# Side-chain substitutions in a minibinder against FliJ

A tryptophan, with its broad aromatic ring, is the most distinctive residue of a largely helical site on the flagellar protein FliJ from Enterobacterales. The variants below come from a 64-residue minibinder directed at this site. All structures are modeled, so every effect on binding is a prediction rather than a measurement.

Target sequence: MPKTISTLEQLVQIRARTVKDLSGKLSSQKQMCQRYENNIQALNNLAVTPASPGNTHAAMMTNQAQYKKNIQRIINWQKQEQALADMKMQEIQQNLLHEARRERGYQLVLEQRRDKFADEATRKEQKTTDAMSTQSWMRRQRQR

Starting binder sequence: YLPAAIQDTFMEAIKELARLRAAGAPQAAIQQVLDDLIERLEVSKSPDAEELYPRFYRKFRARQ

Computed backbone of the complex, before any changes:
Amino acid sequence: MPKTISTLEQLVQIRARTVKDLSGKLSSQKQMCQRYENNIQALNNLAVTPASPGNTHAAMMTNQAQYKKNIQRIINWQKQEQALADMKMQEIQQNLLHEARRERGYQLVLEQRRDKFADEATRKEQKTTDAMSTQSWMRRQRQR
Amino acid sequence: YLPAAIQDTFMEAIKELARLRAAGAPQAAIQQVLDDLIERLEVSKSPDAEELYPRFYRKFRARQ
């Protein structure tokens, strides 16, 4: 195998590894984004869960107002973190797209080089076969 | 934006709050979980958060 083709094979392998690593990072980041969404849904349910019937005392209503306010603070913080995680996910998606296109480009060049090498090997084999056929014909003429 | 291990710990605290509320736990128990979550939020919003994150991160790892 020519050094040029072997070098391209190594480069394709490196690019494929990078694409695989980015795909793993994207999957992990998607899981993180889902965790924020799950947390926000759970907190929203806690904030709107009705009190037991019979909780009508003024002190009880004040405690529930403070509870909802504190839950909303946590929700707002989680939404800020979710937005940052979404931006990171979008960045990983763009990097993955870029590296996938780069890998495809190396693959196309590799296929071109392999085709060229195979064509050159076929021409060389034809010349060898032609010379061997001539040699065989000459031997036959002498013997018979 | 917190590391996954710290986020897991925070997620477990949210689940504990929901469990306590559904079980009708005393307000003191519910308030303790909520105060812990608020404390974690306030540490995250510290003006020196970038300089404090390694200490905050080690603290959460030690609790794991």

Each variant makes one substitution in the running best and is compared with it. At first the running best is the starting binder, which cannot be placed on FliJ with confidence.

## 1. F10L

F10L, in binder helix 1, is expected to enhance affinity greatly. The binder now takes a defined position, with L10 against target N39, L43 and Q78. Leucine is hydrophobic like phenylalanine but smaller, and probably fits a space between the target helices that the rigid ring cannot. This variant becomes the running best.

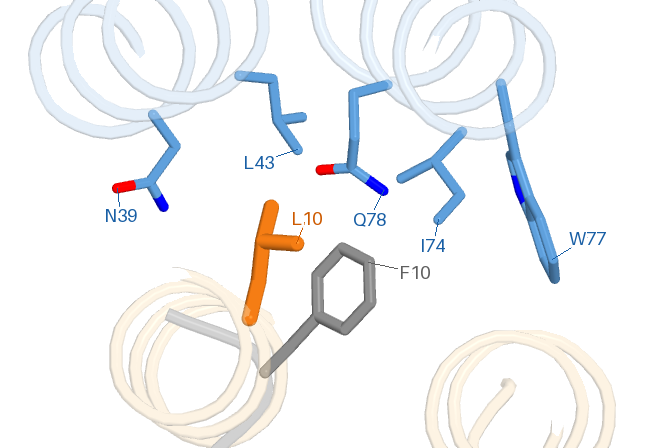
F10L, with the old side chain in gray, the new one in orange, and target N39, L43, I74, W77 and Q78 in blue. These views use one predicted model apiece and draw its polar contacts as dashes; the text counts only contacts that most of the models share.

## 2. R21S

Reduced affinity is expected from R21S in helix 1. Binder R21 lies against target A51 and Y67 and hydrogen-bonds to Y67 and the T49 backbone. Serine only grazes target P50 and A51, and seems too short to replace those bonds. Binder F60 gains a contact with target Q80, but the substitution is not kept.

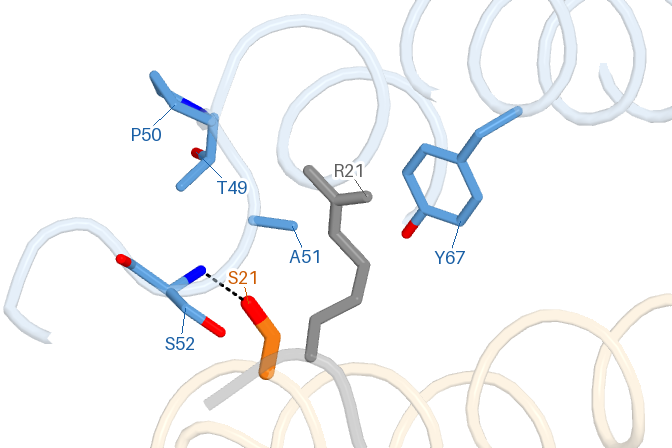
R21S beside target T49, P50, A51, S52 and Y67.

## 3. E42D

E42D, in helix 2, is expected to reduce affinity sharply. Binder E42 forms a salt bridge with target R73 and touches W77, whereas the variant has no reliable placement. Aspartate preserves the charge but is one methylene shorter, which suggests that reach matters here. Glutamate stays.

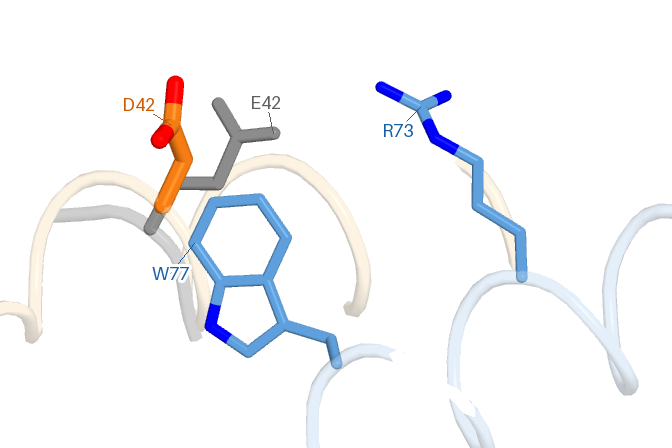
E42D with target R73 and W77.

## 4. L17Y

A large loss of affinity is predicted for L17Y in helix 1. Binder L17 rests on target L46; with tyrosine, the model settles on no convincing complex. The larger ring and its hydroxyl may be hard to accommodate against this nonpolar surface, and leucine is retained.

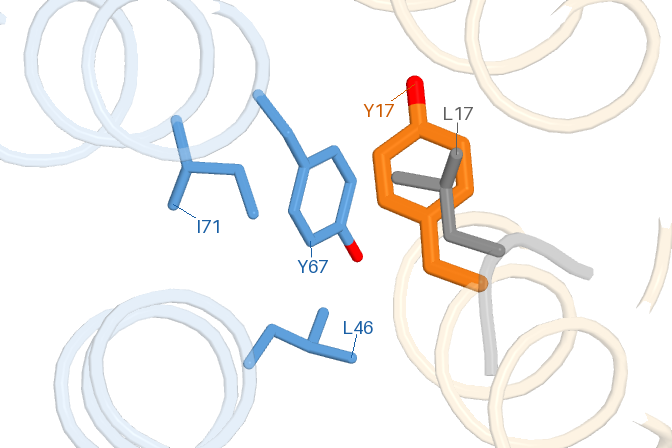
L17Y near target L46, Y67 and I71.

## 5. R21V

R21V is expected to reduce affinity. Valine meets target L46 but gives up arginine's contacts with T49, A51 and Y67. Elsewhere, binder Y1 reaches target A85, while binder I14 and I38 leave target L46 and I74, respectively. A small nonpolar contact apparently cannot replace long-reaching hydrogen bonds, so the running best stands.

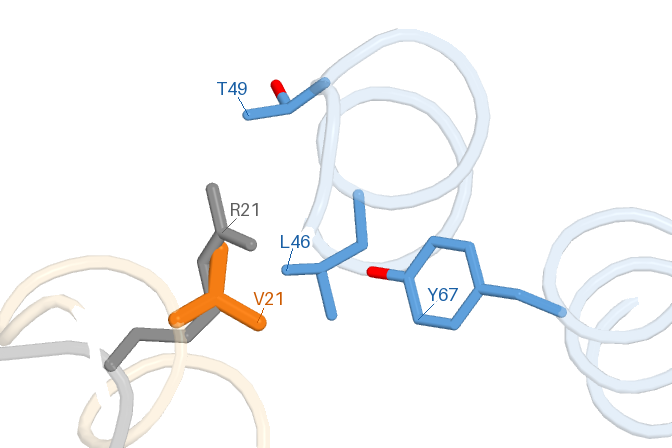
R21V with target L46, T49 and Y67, the old binder superimposed on the new pose.

## 6. L10Q

With L10Q, predicted affinity falls steeply. Leucine's fit against target N39, L43 and Q78 gives way to an uncertain binding geometry. Glutamine is similar in size, but its amide is costly to bury without suitable partners. Together with the phenylalanine result, this points to a need for a medium-sized nonpolar side chain. L10 remains.

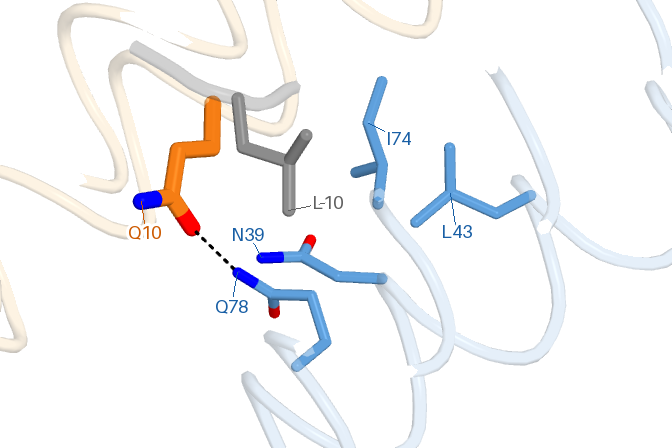
L10Q among target N39, L43, I74 and Q78.

## 7. L41E

L41E, in helix 2, is expected to enhance affinity. Leucine contacts only target W77. Glutamate keeps that contact and also lies along target R73, forming a salt bridge that probably explains the gain.

Other contacts adjust: binder L10 trades target N39 for W77, binder M11 meets target N38 and A42, and binder I14 and I38 lose target L46 and I74, respectively. The running best now carries F10L and L41E.

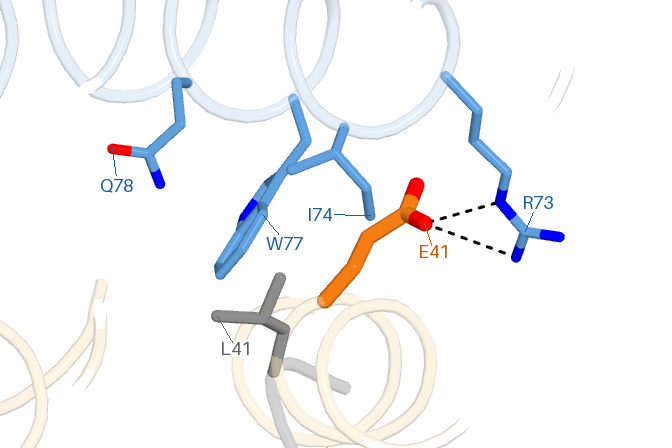
L41E facing target R73, I74, W77 and Q78.

## 8. I38D

Affinity is expected to drop with I38D in helix 2. Isoleucine rests against target R73, and aspartate forms a salt bridge with it instead. However, binder E42 loses its own bridge to that arginine, and binder E41 its packing there. The acids may be competing for one partner, so a new salt bridge need not be a net gain. I38 is kept.

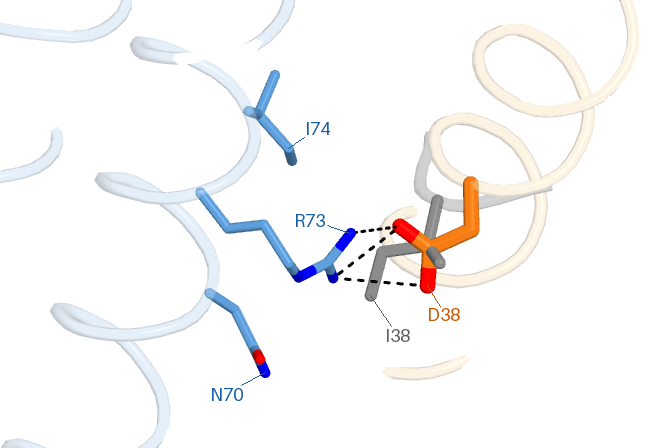
I38D beside target N70, R73 and I74.

## 9. I14V

I14V, in helix 1, is expected to reduce affinity. Isoleucine spans target N39, A42 and L43, while valine reaches only A42 and L43. Removing a carbon likely loosens the fit, even though binder R21 gains a hydrogen bond to target Y67. The variant is set aside.

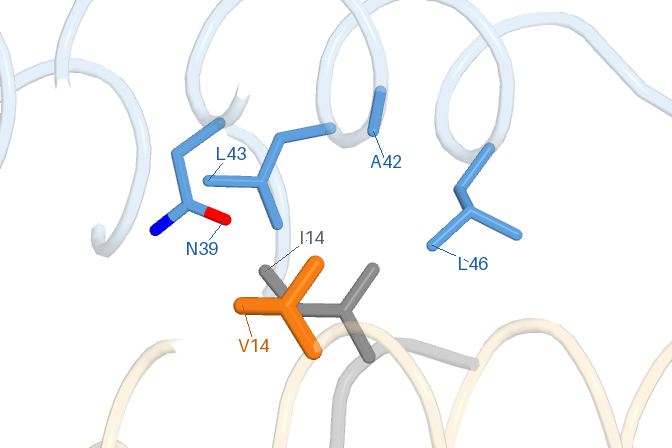
I14V against target N39, A42, L43 and L46.

## 10. E41R

The charge reversal E41R lowers predicted affinity. Arginine touches target I74 and W77, but puts a positive charge beside target R73, where glutamate makes a salt bridge. Binder E42 also loses its bridge to R73. Repulsion and lost charge pairing are plausible causes, and E41 stays.

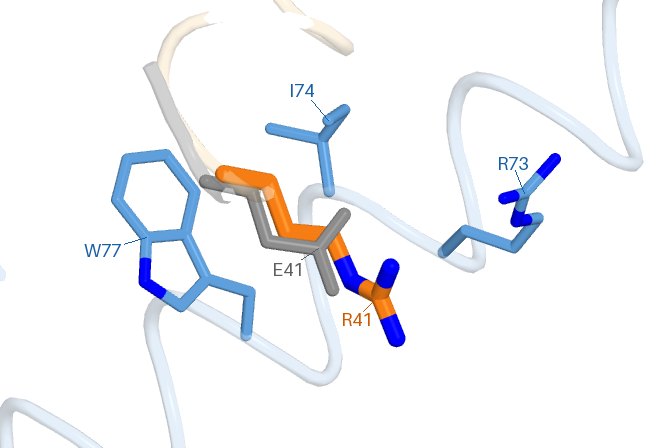
E41R with target R73, I74 and W77.

## 11. R21G

R21G is expected to reduce affinity. In the running best, binder R21 contacts target A51 and Y67 and hydrogen-bonds to Q64; glycine merely brushes target L46. The binder shifts, moving its M11 from target N38 toward M32, R35 and Y36. As with serine and valine, a short residue seems unable to secure this end of the interface. Arginine is retained.

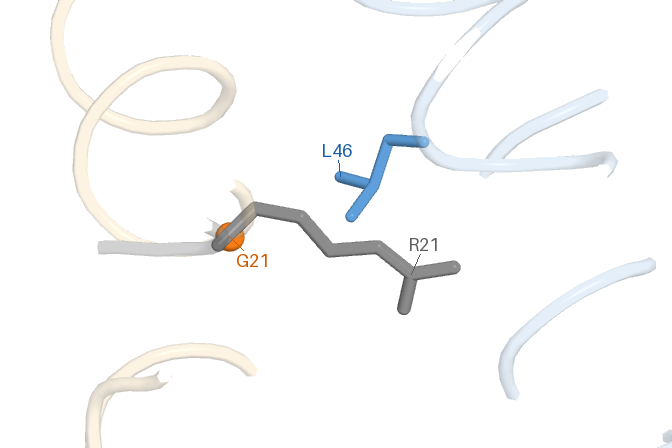
R21G near target L46, with the old binder overlaid on the new pose.

## 12. K45V

Weaker binding is predicted for K45V in helix 2. Lysine donates a hydrogen bond to target Q80, while valine makes no consistent contact with FliJ. It probably lacks both the length and the polar tip to engage this surface, and the running best is unchanged.

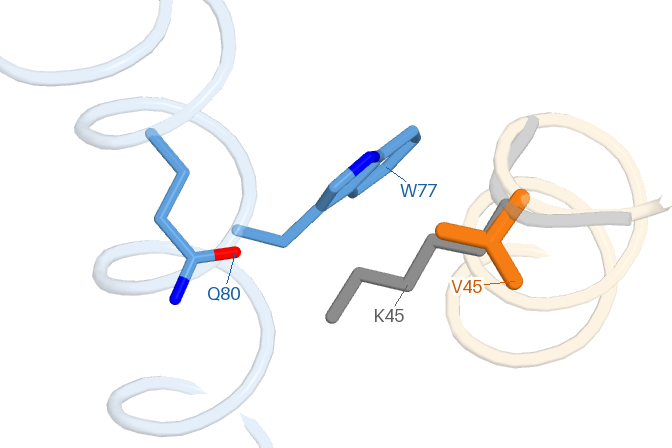
K45V near target W77 and Q80.

## 13. I30E

I30E, in helix 2, is expected to reduce affinity greatly. Both side chains touch target Y67, and glutamate even adds a hydrogen bond to it, so the local contacts do not explain the result. Farther away, binder M11 loses target N38, N39 and A42. That disturbance, or the cost of partly burying a charge, may be responsible. I30 remains.

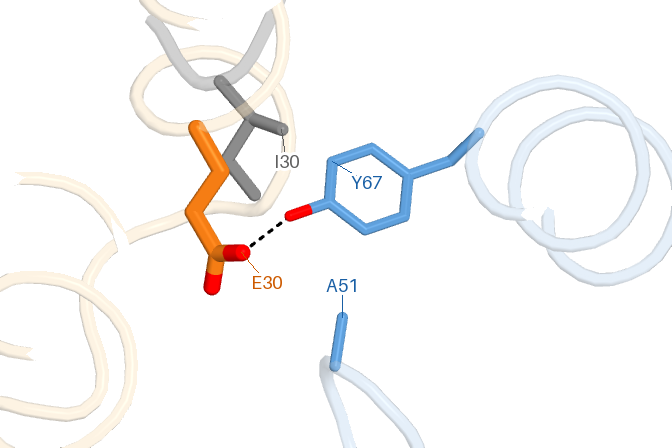
I30E with target A51 and Y67.

## 14. L17V

Predicted affinity declines with L17V. Binder L17 now lies against both target L46 and Y67, whereas valine keeps only L46. Neighboring binder A18 also loses its contact with target L46. Valine appears too short and tyrosine too bulky, leaving leucine in place as the best fit of the three.

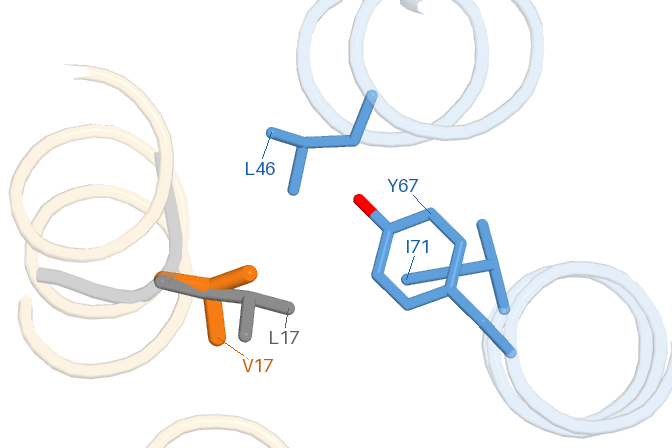
L17V beside target L46, Y67 and I71.

## 15. E41V

A large reduction in affinity is expected from E41V. Valine still touches target W77 but loses R73, salt bridge included. The binder shifts, and its L2 and L10 come away from target W77. Charge alone cannot explain why valine fares worse than arginine; its short, branched shape may also fit poorly. E41 is kept.

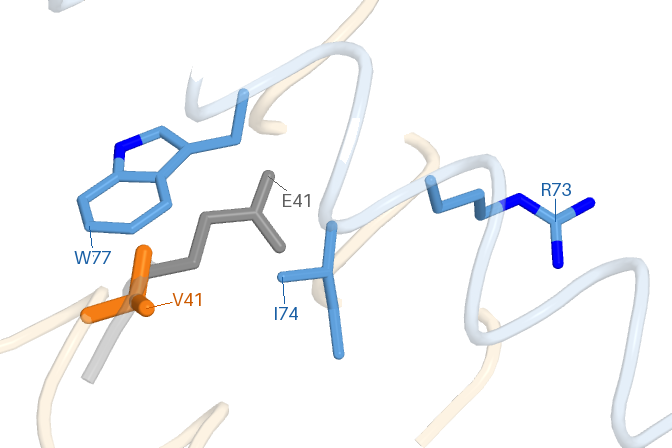
E41V facing target R73, I74 and W77.

## 16. L37M

L37M, in helix 2, is expected to leave affinity about the same. Either side chain rests on target I74, suggesting that this position tolerates nonpolar residues of similar size. Binder R21 gains a hydrogen bond to target Y67, while binder E41 loses packing against target R73. With no clear advantage, methionine is not carried forward.

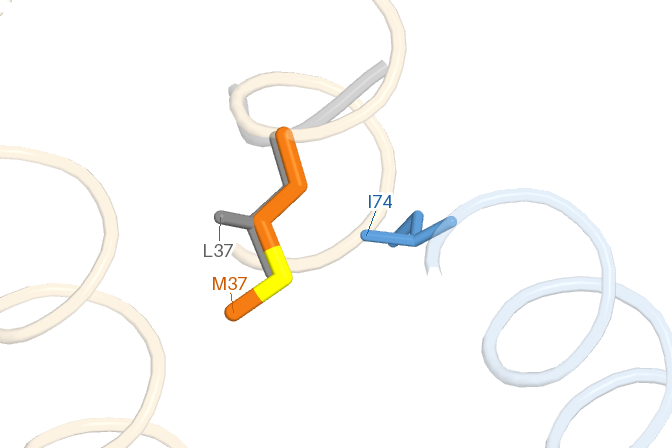
L37M against target I74.

## 17. R40L

R40L, in helix 2, is expected to enhance affinity. Arginine lies against target W77 and leucine scarcely reaches it, so direct contact does not account for the gain. Elsewhere, binder Q7 meets target R35 and makes a backbone hydrogen bond to N39, and binder L10 regains target N39. Binder L2, A18 and I30 lose target W77, L46 and Y67, respectively.

Removing a positive charge near target R73, or letting helix 1 seat differently, may help. The substitution joins the running best.

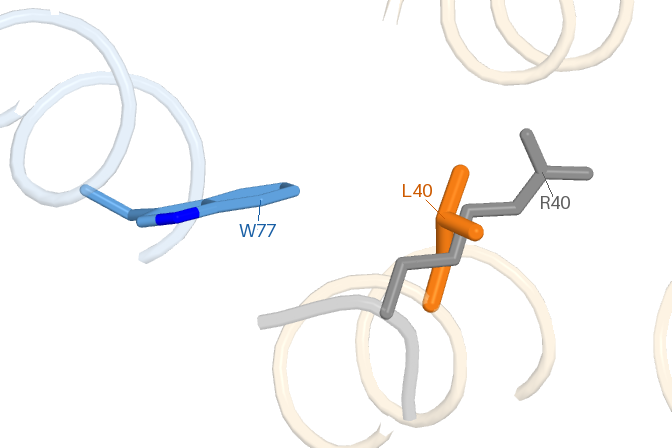
R40L near target W77.

## What FliJ wants from a binder

The best design overall carries F10L, R40L and L41E. It has a confidently modeled interface and is expected to bind far more strongly than the starting binder.

Final binder sequence: YLPAAIQDTLMEAIKELARLRAAGAPQAAIQQVLDDLIELEEVSKSPDAEELYPRFYRKFRARQ

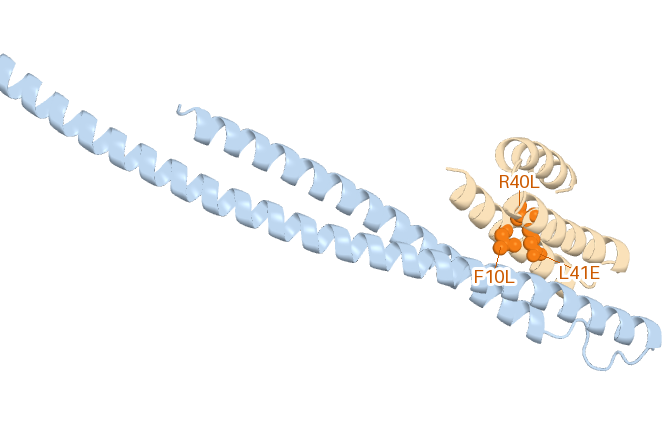
The whole final complex, with the target in pale blue, the binder in pale orange, and side chains that differ from the start as orange spheres.

On binder helix 1, the predictions favor medium-sized aliphatic side chains: L10 against target N39, W77 and Q78, I14 along target N39, A42, L43 and L46, and L17 between target L46 and Y67. Position 21 does best with arginine, long enough to hydrogen-bond to target Q64 and the loop backbone at T49. Binder Q7, D8 and M11 also line the interface, D8 pairing with target R35, although no variant tests them.

On helix 2, the predictions favor glutamates at 41 and 42 to pair with target R73, beside a nonpolar I38. Leucine or methionine at 37 covers target I74. Lysine is preferred to valine at 45, and leucine to arginine at 40.

The changes to avoid, by these predictions, are aromatic rings at binder positions 10 and 17, a polar residue at 10, shorter side chains at 14, 17, 21, 41, 42 and 45, a positive charge at 41, and additional acids at 30 or 38.